# Antibody recognition of PhoP

An antibody approaching this site on PhoP faces a mixed surface. Exposed aliphatic and aromatic side chains lie among arginines, carboxylates and amides, spread over helices and loops. The chemical problem is to cover the nonpolar groups without stranding the polar ones. The target comes from the Bacillota alkaline phosphatase synthesis transcriptional regulatory protein PhoP, and the binder is an antibody Fv.

Target sequence: MIESVLAALKTGRNIYCDEKNINPLKMHYGDIVILLATRELFRKQKKIDLSFTEFEILHLLMRSPGRVFSKEQIYDIIWNEPYSGDYNVVMRHICNIREKIEDDPRHPVYIQTVRGVGYRFNGNLGSE

Starting antibody: VH: EVKLVESGEGLVKPGGSLKLSCAASGFNFENFEMSWVRQTPEKRLDWVAYISEDGSQKYYADTVKGRFTISRDNARNTLYLQMSSLKSEDTAMYYCTRDMLLSIGLLHGVWGTGTTVTVSS VL: DIVMTQSQKFMSTSVGDRVSVTCKASQNVYNHVAWYQQKSGQSPKVVIYSASRRSSGVPDRFTGSGSGTDFTLTISNVQSEDLAEYFCHQYFSLPTTFGGGTKLEIK

Backbone model:
């Protein structure tokens, strides 16, 4: 497991969008690498521990870089139930993810706020 | 309440065509990936087809490629399955599913009530 | 295609017992396995996903375990309403595939 994870990190960004998997097995943007089969996240080659929900939100945003998701959309997709009126749980999870992946959570590079609209994964990081 | 209701049931001869519909309500249909899954008379479950939220990606089981087409109309909250060149082995209860985003895979989280397709000579 | 095998087609048990339904994948599917419950005349319902996570509203007497190729659904303190057929399902790769099912009979 650890050796195969380290090998994946060393090969650089490889997006495998083959007919057997709807999502890429590996996604690499900037300093972060996500491995979907094992649900592992690395930043600068160090493992970052995300909760199940944090991982799902990050993956949702990363699969469509540049696409803006509203708090309502994120809630609907991730919690799989009708919105209950407390979108603060979405904001709290975004904050927690930023604390773990951003150099400065107050000036985020990866998960950007689009004021009055929602959140997006930065579409300008370039795929590698 | 989240609700999926299939329609278009039919008895068709081999080589025939049939179009199934799935009416969605109680959720924002345009936010979700959808699939068709069928259950044979022997109770075996087979995934049939998948469509992304905006319809830009579609995938099919090998057994139906070239014969079935999945589509969606987000303005009408409706999922479709156009079936042609039907075979006896296509006989099944057809379900539409609202799928969950999970890592690399396709979890069929919410199921409709099902509609029956019978193909016999 | 990844084959999911449920070697037990039928299981009989009594209220209050503990029962385990097993499922074996033909190759590594990591934790991308779900368990579905289907009661007579009804659509399947997800009870376990990601190998071990319970769906909302599912009693904690239902537990899922395993990873890789070997998976188990365990029902402790079995109740009469647990009478159903149970299917395992891998959603790691397309086509997603299901086990053949295990019918649970309650005495």
């Amino acid at each position: 497991m650890i050796e195969s994870v380290l090998a994946a990190l060393k090969t650089g960004r490889n997006i495998y969008c083959d007919e057997k998997n709807i999502n890429p097995l590996k996604m690499h943007y900037g300093d972060i690498v996500i491995l979907l089969a094992t649900r592992e996240l690395f930043r600068k080659q160090k493992k970052i521990d995300l909760s199940f929900t944090e991982f799902e939100i990050l993956h949702l945003l990363m699969r469509s870089p540049g696409r803006v998701f509203s708090k309502e959309q994120i809630y609907d997709i991730i919690w799989n139930e009708p919105y209950s009126g407390d979108y603060n749980v979405v904001m709290r999870h975004i904050c927690n993810i930023r604390e773990k992946i951003e150099d400065d959570p107050r000036h985020p590079v990866y998960i950007q706020t689009v004021r009055g609209v929602g959140y997006r994964f930065n579409g300008n990081l370039g795929s590698e | 309440e989240v609700k999926l209701v299939e329609s278009g049931e039919g008895l068709v001869k081999p080589g025939g065509s049939l179009k199934l519909s799935c009416a969605a309500s109680g959720f924002n249909f345009e936010n979700f990936e959808m699939s068709w899954v069928r259950q044979t008379p022997e109770k075996r479950l087979d995934w049939v087809a998948y469509i992304s939220e905006d319809g830009s990606q579609k995938y099919y089981a090998d057994t139906v490629k070239g014969r079935f087409t999945i589509s969606r109309d987000n303005a009408r909250n409706t999922l479709y399955l156009q079936m042609s060149s039907l075979k006896s082995e296509d006989t099944a209860m057809y379900y539409c599913t609202r799928d969950m985003l999970l890592s690399i895979g396709l979890l069929h989280g919410v199921w409709g009530t099902g509609t029956t397709v019978t193909v016999s000579s | 295609d990844i084959v999911m095998t449920q070697s037990q087609k039928f299981m009989s048990t009594s209220v209050g017992d503990r029962v385990s339904v097993t499922c074996k994948a033909s190759q590594n599917v990591y934790n991308h396995v779900a368990w579905y419950q289907q009661k007579s005349g009804q659509s399947p319902k997800v009870v376990i996903y990601s190998a071990s996570r319970r769906s909302s509203g599912v009693p904690d007497r239902f537990t899922g375990s395993g990873s890789g190729t070997d998976f188990t659904l365990t029902i402790s303190n079995v109740q009469s309403e647990d009478l159903a057929e149970y299917f395992c399902h891998q959603y790691f790769s397309l086509p997603t595939t299901f086990g053949g099912g295990t019918k649970l009979e309650i005495k």

All structures and outcomes here are computed predictions, and none has been tested by experiment. Residues are numbered sequentially along each chain, not by an antibody convention. Each step modifies the template, the best design up to that point.

## Step 1: heavy-chain L106S

With heavy-chain L106S, predicted binding is much weaker. The leucine, in CDR-H3, rests against target I22, as do heavy-chain Y50 and Y59. The variant cannot be placed reliably, so its contacts are unknown. A small, polar serine probably leaves a gap in the nonpolar cover around I22.

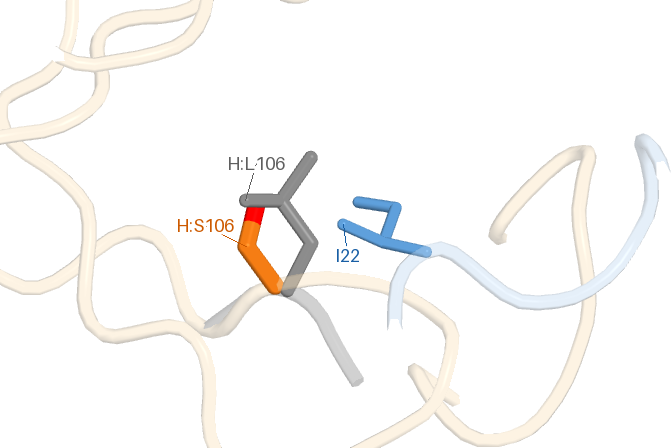
Heavy-chain L106S, laid onto the template's pose beside target I22, with the old side chain gray, the new one orange and target residues blue. Throughout, dashed lines are the polar contacts of just the one model drawn; the text follows the consensus of the predictions, so the two can differ.

## Step 2: heavy-chain S103P

Heavy-chain S103P comes out far behind in the prediction. This CDR-H3 serine hydrogen-bonds to target R39 and, through its backbone, to target H59. Proline has neither a hydroxyl nor a backbone NH, and it restricts the loop's shape. Any of these could matter, but the variant yields no dependable pose to distinguish them.

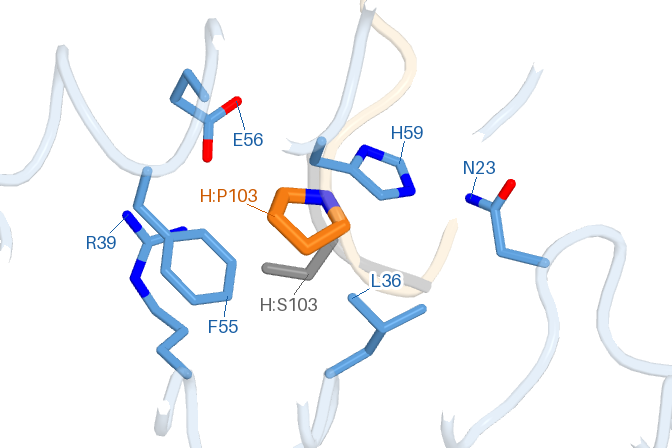
Heavy-chain S103P with nearby target residues, including R39, E56 and H59.

## Step 3: heavy-chain M100R and L101I

Together, heavy-chain M100R and L101I strengthen predicted binding. In CDR-H3, the arginine keeps methionine's contact with target N80 and adds a hydrogen bond to the backbone of target I78. The isoleucine touches target R63 but gives up leucine's contacts with target L60 and I77.

Elsewhere, heavy-chain I104 reaches target N21, while hydrogen bonds from heavy-chain N31 to target Q73 and from light-chain H32 to target A37 drop out. Arginine's new bond may help, though neither substitution is tested alone. Both enter the template.

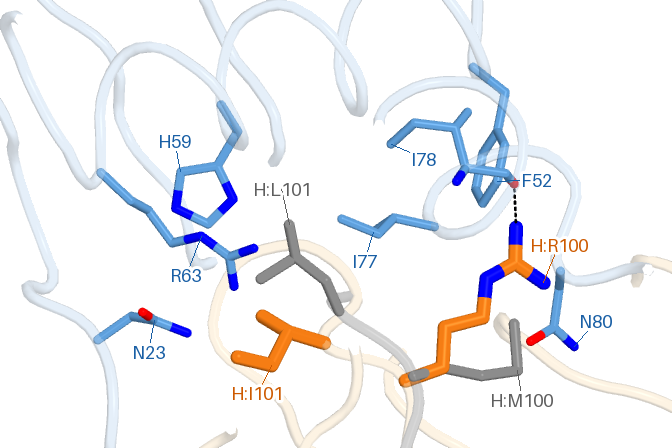
Heavy-chain M100R and L101I near target R63, I77, I78 and N80.

## Step 4: heavy-chain Y59T and I104R

Predicted binding is far weaker for heavy-chain Y59T combined with I104R. In the template, Y59 of CDR-H2 lies against target I22, and I104 of CDR-H3 nestles among target N21, N23, L25 and L36. No trustworthy pose emerges for the variant. Threonine offers less surface than tyrosine, and arginine brings charge to a position facing leucines, so either could be responsible.

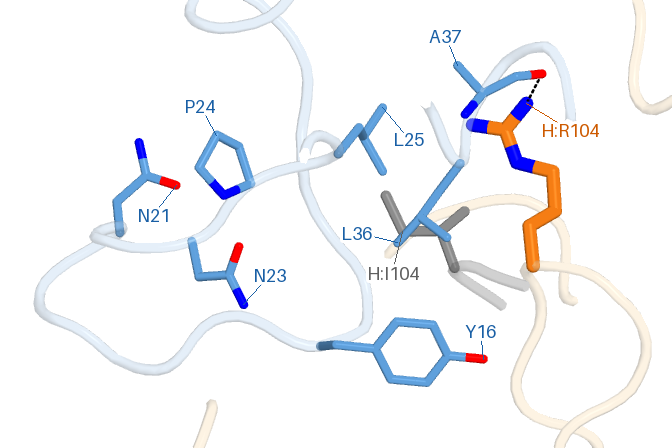
Heavy-chain I104R among target N21, N23, L25 and L36.

## Step 5: heavy-chain E53Y and light-chain N31S

The pairing of heavy-chain E53Y and light-chain N31S comes out ahead in the prediction. The CDR-H2 glutamate forms a salt bridge with target R67, whereas tyrosine both hydrogen-bonds to that arginine and lies against it. An exposed salt bridge competes with water, so a ring with a polar tip may be the better partner.

In CDR-L1, the asparagine only grazes target R39, and the serine makes no lasting contact. Heavy-chain S103 also moves its hydrogen bond from target R39 to the backbone of target L36. The credit cannot be divided, and both substitutions are kept.

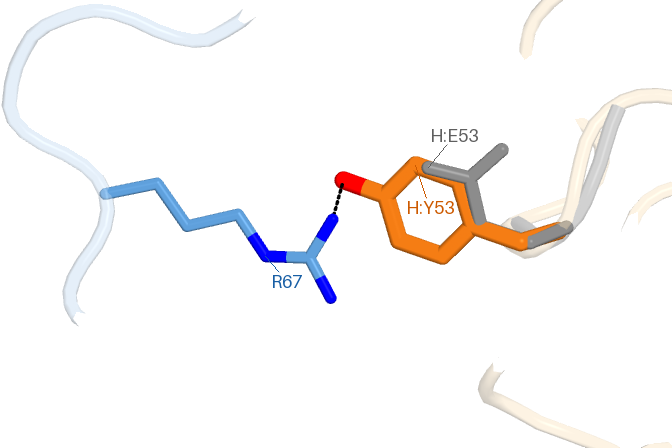
Heavy-chain E53Y beside target R67.

## Step 6: light-chain S50G and L94R

Light-chain S50G with L94R weakens predicted binding. Glycine gives up the CDR-L2 serine's faint contact with target F52. In CDR-L3, arginine preserves the backbone pairing and packing with target K20 and adds a hydrogen bond to the backbone of target E19, but loses leucine's contact with target I22.

Heavy-chain L102 also parts from target F52 and E56, and heavy-chain S103 from target R39. The lost packing seems to outweigh the new bond, and the template stands.

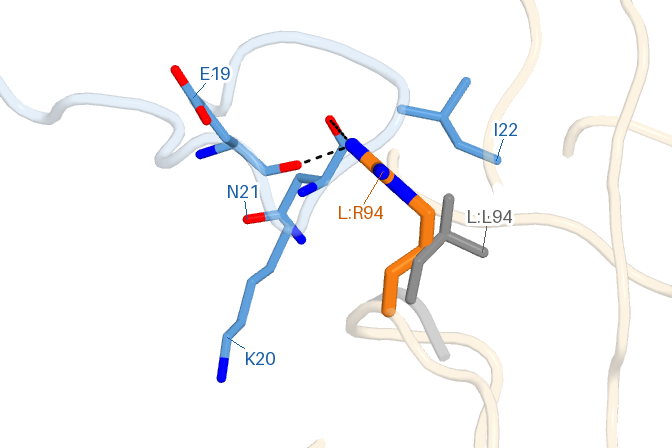
Light-chain L94R near target E19, K20, N21 and I22.

## Step 7: heavy-chain F32I and S103W

Combining heavy-chain F32I and S103W puts the design far behind in the prediction. The CDR-H1 phenylalanine covers target D76 and I77, while isoleucine only brushes I77. Tryptophan spreads across target L36, R39, F52 and F55, replacing the serine's hydrogen bonds to L36 and E56 with a backbone bond to N23.

Despite that broad reach, heavy-chain I104 loses target N23 and light-chain F92 loses target A37. The indole may displace its neighbours, the missing phenyl ring may be costly, or both.

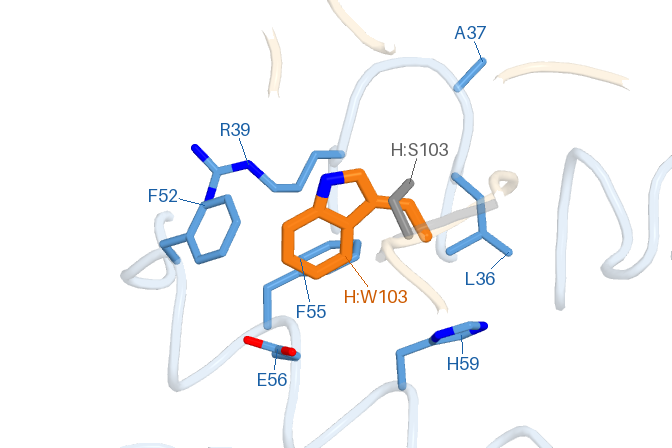
Heavy-chain S103W among target L36, R39, F52 and F55.

## Step 8: heavy-chain N31D

Heavy-chain N31D leaves predicted binding essentially unchanged. In the current template, this CDR-H1 asparagine again hydrogen-bonds to target Q73 and touches target I77. Aspartate keeps these contacts, packs against Q73 and adds a salt bridge to target R67. The cost of stripping water from the charges may cancel their attraction. Asparagine stays.

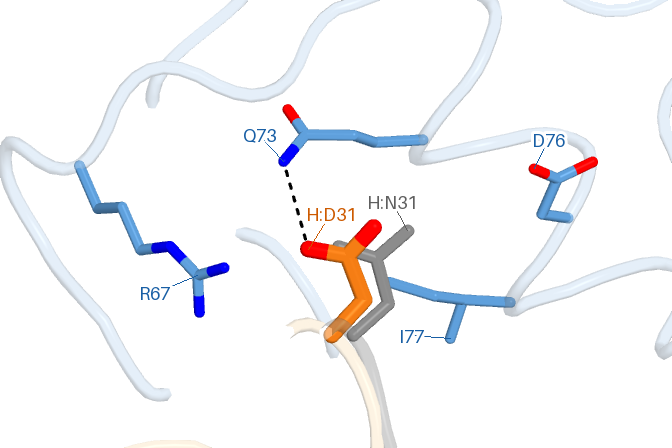
Heavy-chain N31D near target R67, Q73 and I77.

## Step 9: heavy-chain L106F

Predicted binding is stronger with heavy-chain L106F. Like leucine, phenylalanine lies against target I22. Heavy-chain I101 now touches I22 too, while light-chain L94 no longer does. Taken with the serine result, this suggests that the position rewards nonpolar bulk, the ring covering I22 more fully. The substitution joins the template.

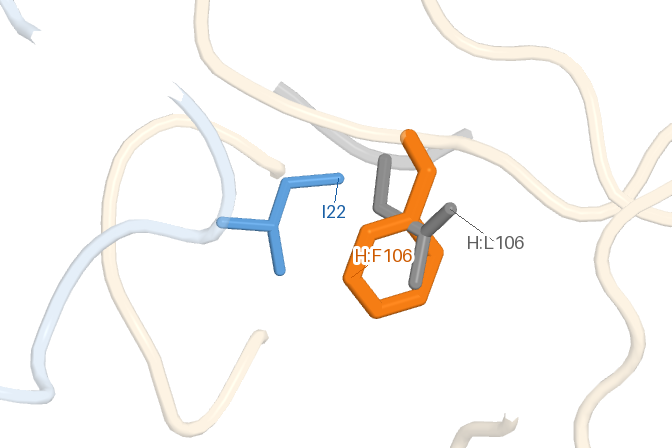
Heavy-chain L106F beside target I22.

## Step 10: light-chain S93N

Light-chain S93N comes out about level in the prediction. The CDR-L3 serine skims target K20 and N21, whereas asparagine packs against K20 and hydrogen-bonds to N21. That bond may merely replace one with water. The template retains serine.

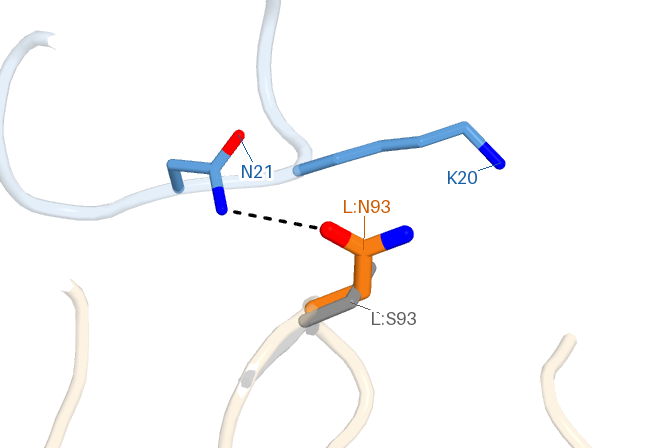
Light-chain S93N beside target K20 and N21.

## Step 11: heavy-chain I101D and light-chain H32L

Heavy-chain I101D and light-chain H32L together make predicted binding much weaker. The isoleucine contacts target I22 and R63, and the CDR-L1 histidine hydrogen-bonds to the backbone of target A37. The variant's placement is too uncertain to read. Aspartate might pair with R63, but would also put charge beside I22, and a leucine side chain cannot make histidine's bond.

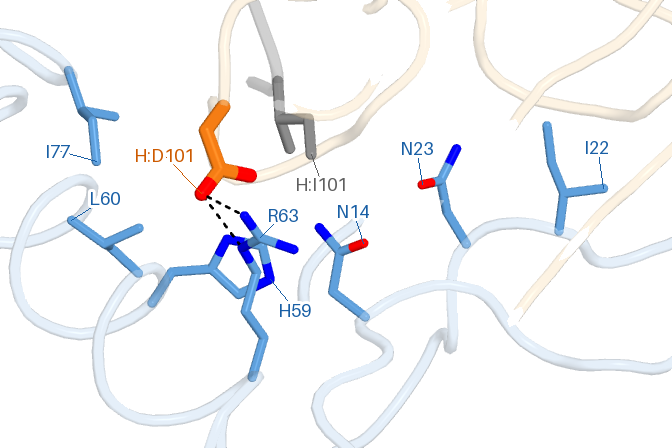
Heavy-chain I101D with nearby target residues, including I22, L60 and R63.

## Step 12: heavy-chain Y53Q and R100L

The variant carrying heavy-chain Y53Q and R100L falls well behind in the prediction. Glutamine hardly reaches target R67, losing tyrosine's packing and hydrogen bond. Leucine still contacts target N80, as arginine does in this template, while heavy-chain I101 leaves target I22. The looser hold on R67 is the most visible explanation, but the arginine's removal may contribute.

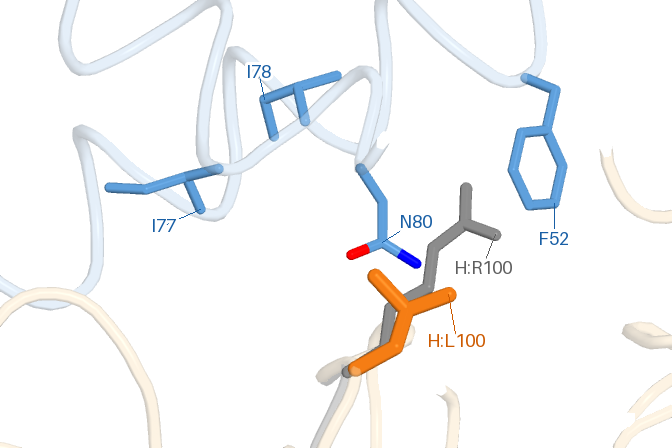
Heavy-chain R100L near target I77, I78 and N80.

## Step 13: heavy-chain I104L and light-chain L94D

For heavy-chain I104L plus light-chain L94D, predicted binding is far weaker. The new leucine keeps target L25 and L36 and makes a backbone hydrogen bond to target N23, but no longer packs against N21 or N23. Aspartate still touches target K20, yet loses the backbone pairing with it and forms no salt bridge.

Light-chain F92 also loses its backbone bond to target N21, although light-chain H32 gains a bond to the backbone of target L36. CDR-L3 appears to slip along the target loop, and either substitution could cause this.

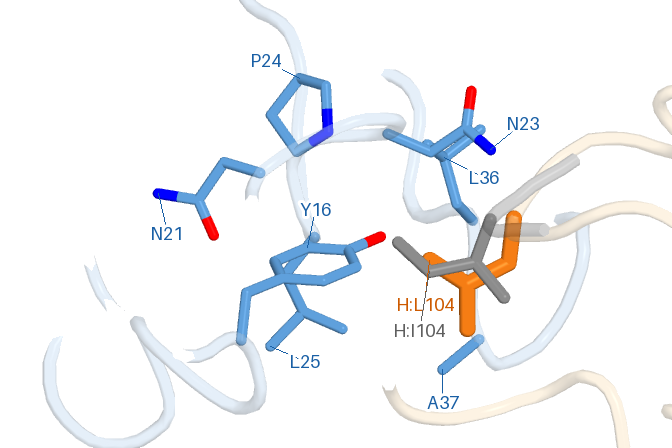
Heavy-chain I104L among target N21, N23, L25 and L36.

## Step 14: light-chain F92W

Light-chain F92W finishes far behind the template in the prediction. The CDR-L3 phenylalanine rests on target A37 while its backbone hydrogen-bonds to target N21. Tryptophan keeps A37 and reaches target L25, but the backbone bond disappears, as does the contact between heavy-chain L102 and target E56. The larger ring probably pushes the loop out of position.

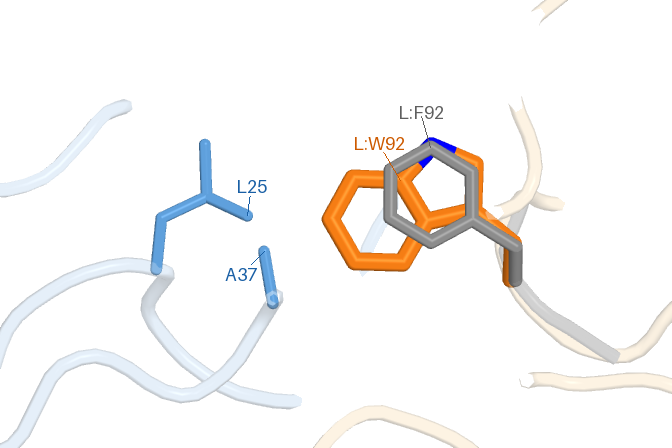
Light-chain F92W beside target L25 and A37.

## The resulting antibody

The best design is the template from step 9, carrying heavy-chain E53Y, M100R, L101I and L106F and light-chain N31S. Its interface is modelled with confidence, and its predicted binding is much stronger than that of the starting antibody.

Final antibody: VH: EVKLVESGEGLVKPGGSLKLSCAASGFNFENFEMSWVRQTPEKRLDWVAYISYDGSQKYYADTVKGRFTISRDNARNTLYLQMSSLKSEDTAMYYCTRDRILSIGFLHGVWGTGTTVTVSS VL: DIVMTQSQKFMSTSVGDRVSVTCKASQNVYSHVAWYQQKSGQSPKVVIYSASRRSSGVPDRFTGSGSGTDFTLTISNVQSEDLAEYFCHQYFSLPTTFGGGTKLEIK

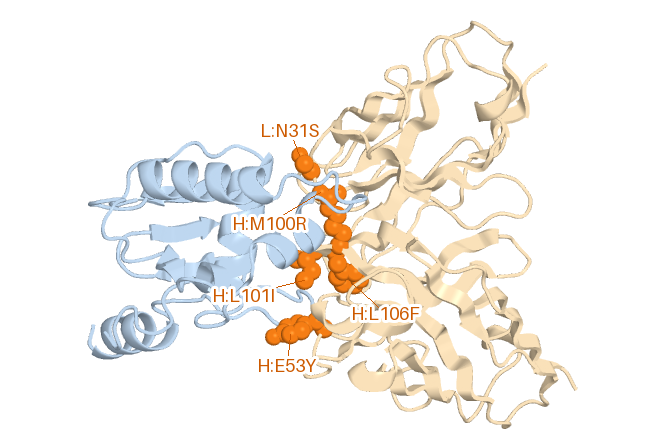
The final complex, with the target pale blue, the binder pale orange and side chains that differ from the start as orange spheres.

## What this site asks of a binder

The predictions favor nonpolar cover for target I22, supplied by heavy-chain Y50, Y59, I101 and F106. The evidence is clearest at heavy-chain 106, where phenylalanine outperforms leucine and serine fares poorly. Heavy-chain I104 fits against target L25 and L36, heavy-chain F32 covers target I77, and heavy-chain L102 meets target F52 alongside light-chain Y49 and R53.

At the polar edges, the favored designs have tyrosine at heavy-chain 53 against target R67 and arginine at heavy-chain 100 beside target N80, though both preferences rest on paired substitutions. They also keep a small serine at heavy-chain 103 and histidine at light-chain 32. Light-chain F92 and L94 hold backbone hydrogen bonds to target N21 and K20.

The predictions argue against proline at heavy-chain 103, tryptophan at light-chain 92 and, less conclusively, charged replacements for the nonpolar residues at heavy-chain 101 and 104 or light-chain 94. Extra polar contacts at heavy-chain 31 or light-chain 93 bring no clear computed gain.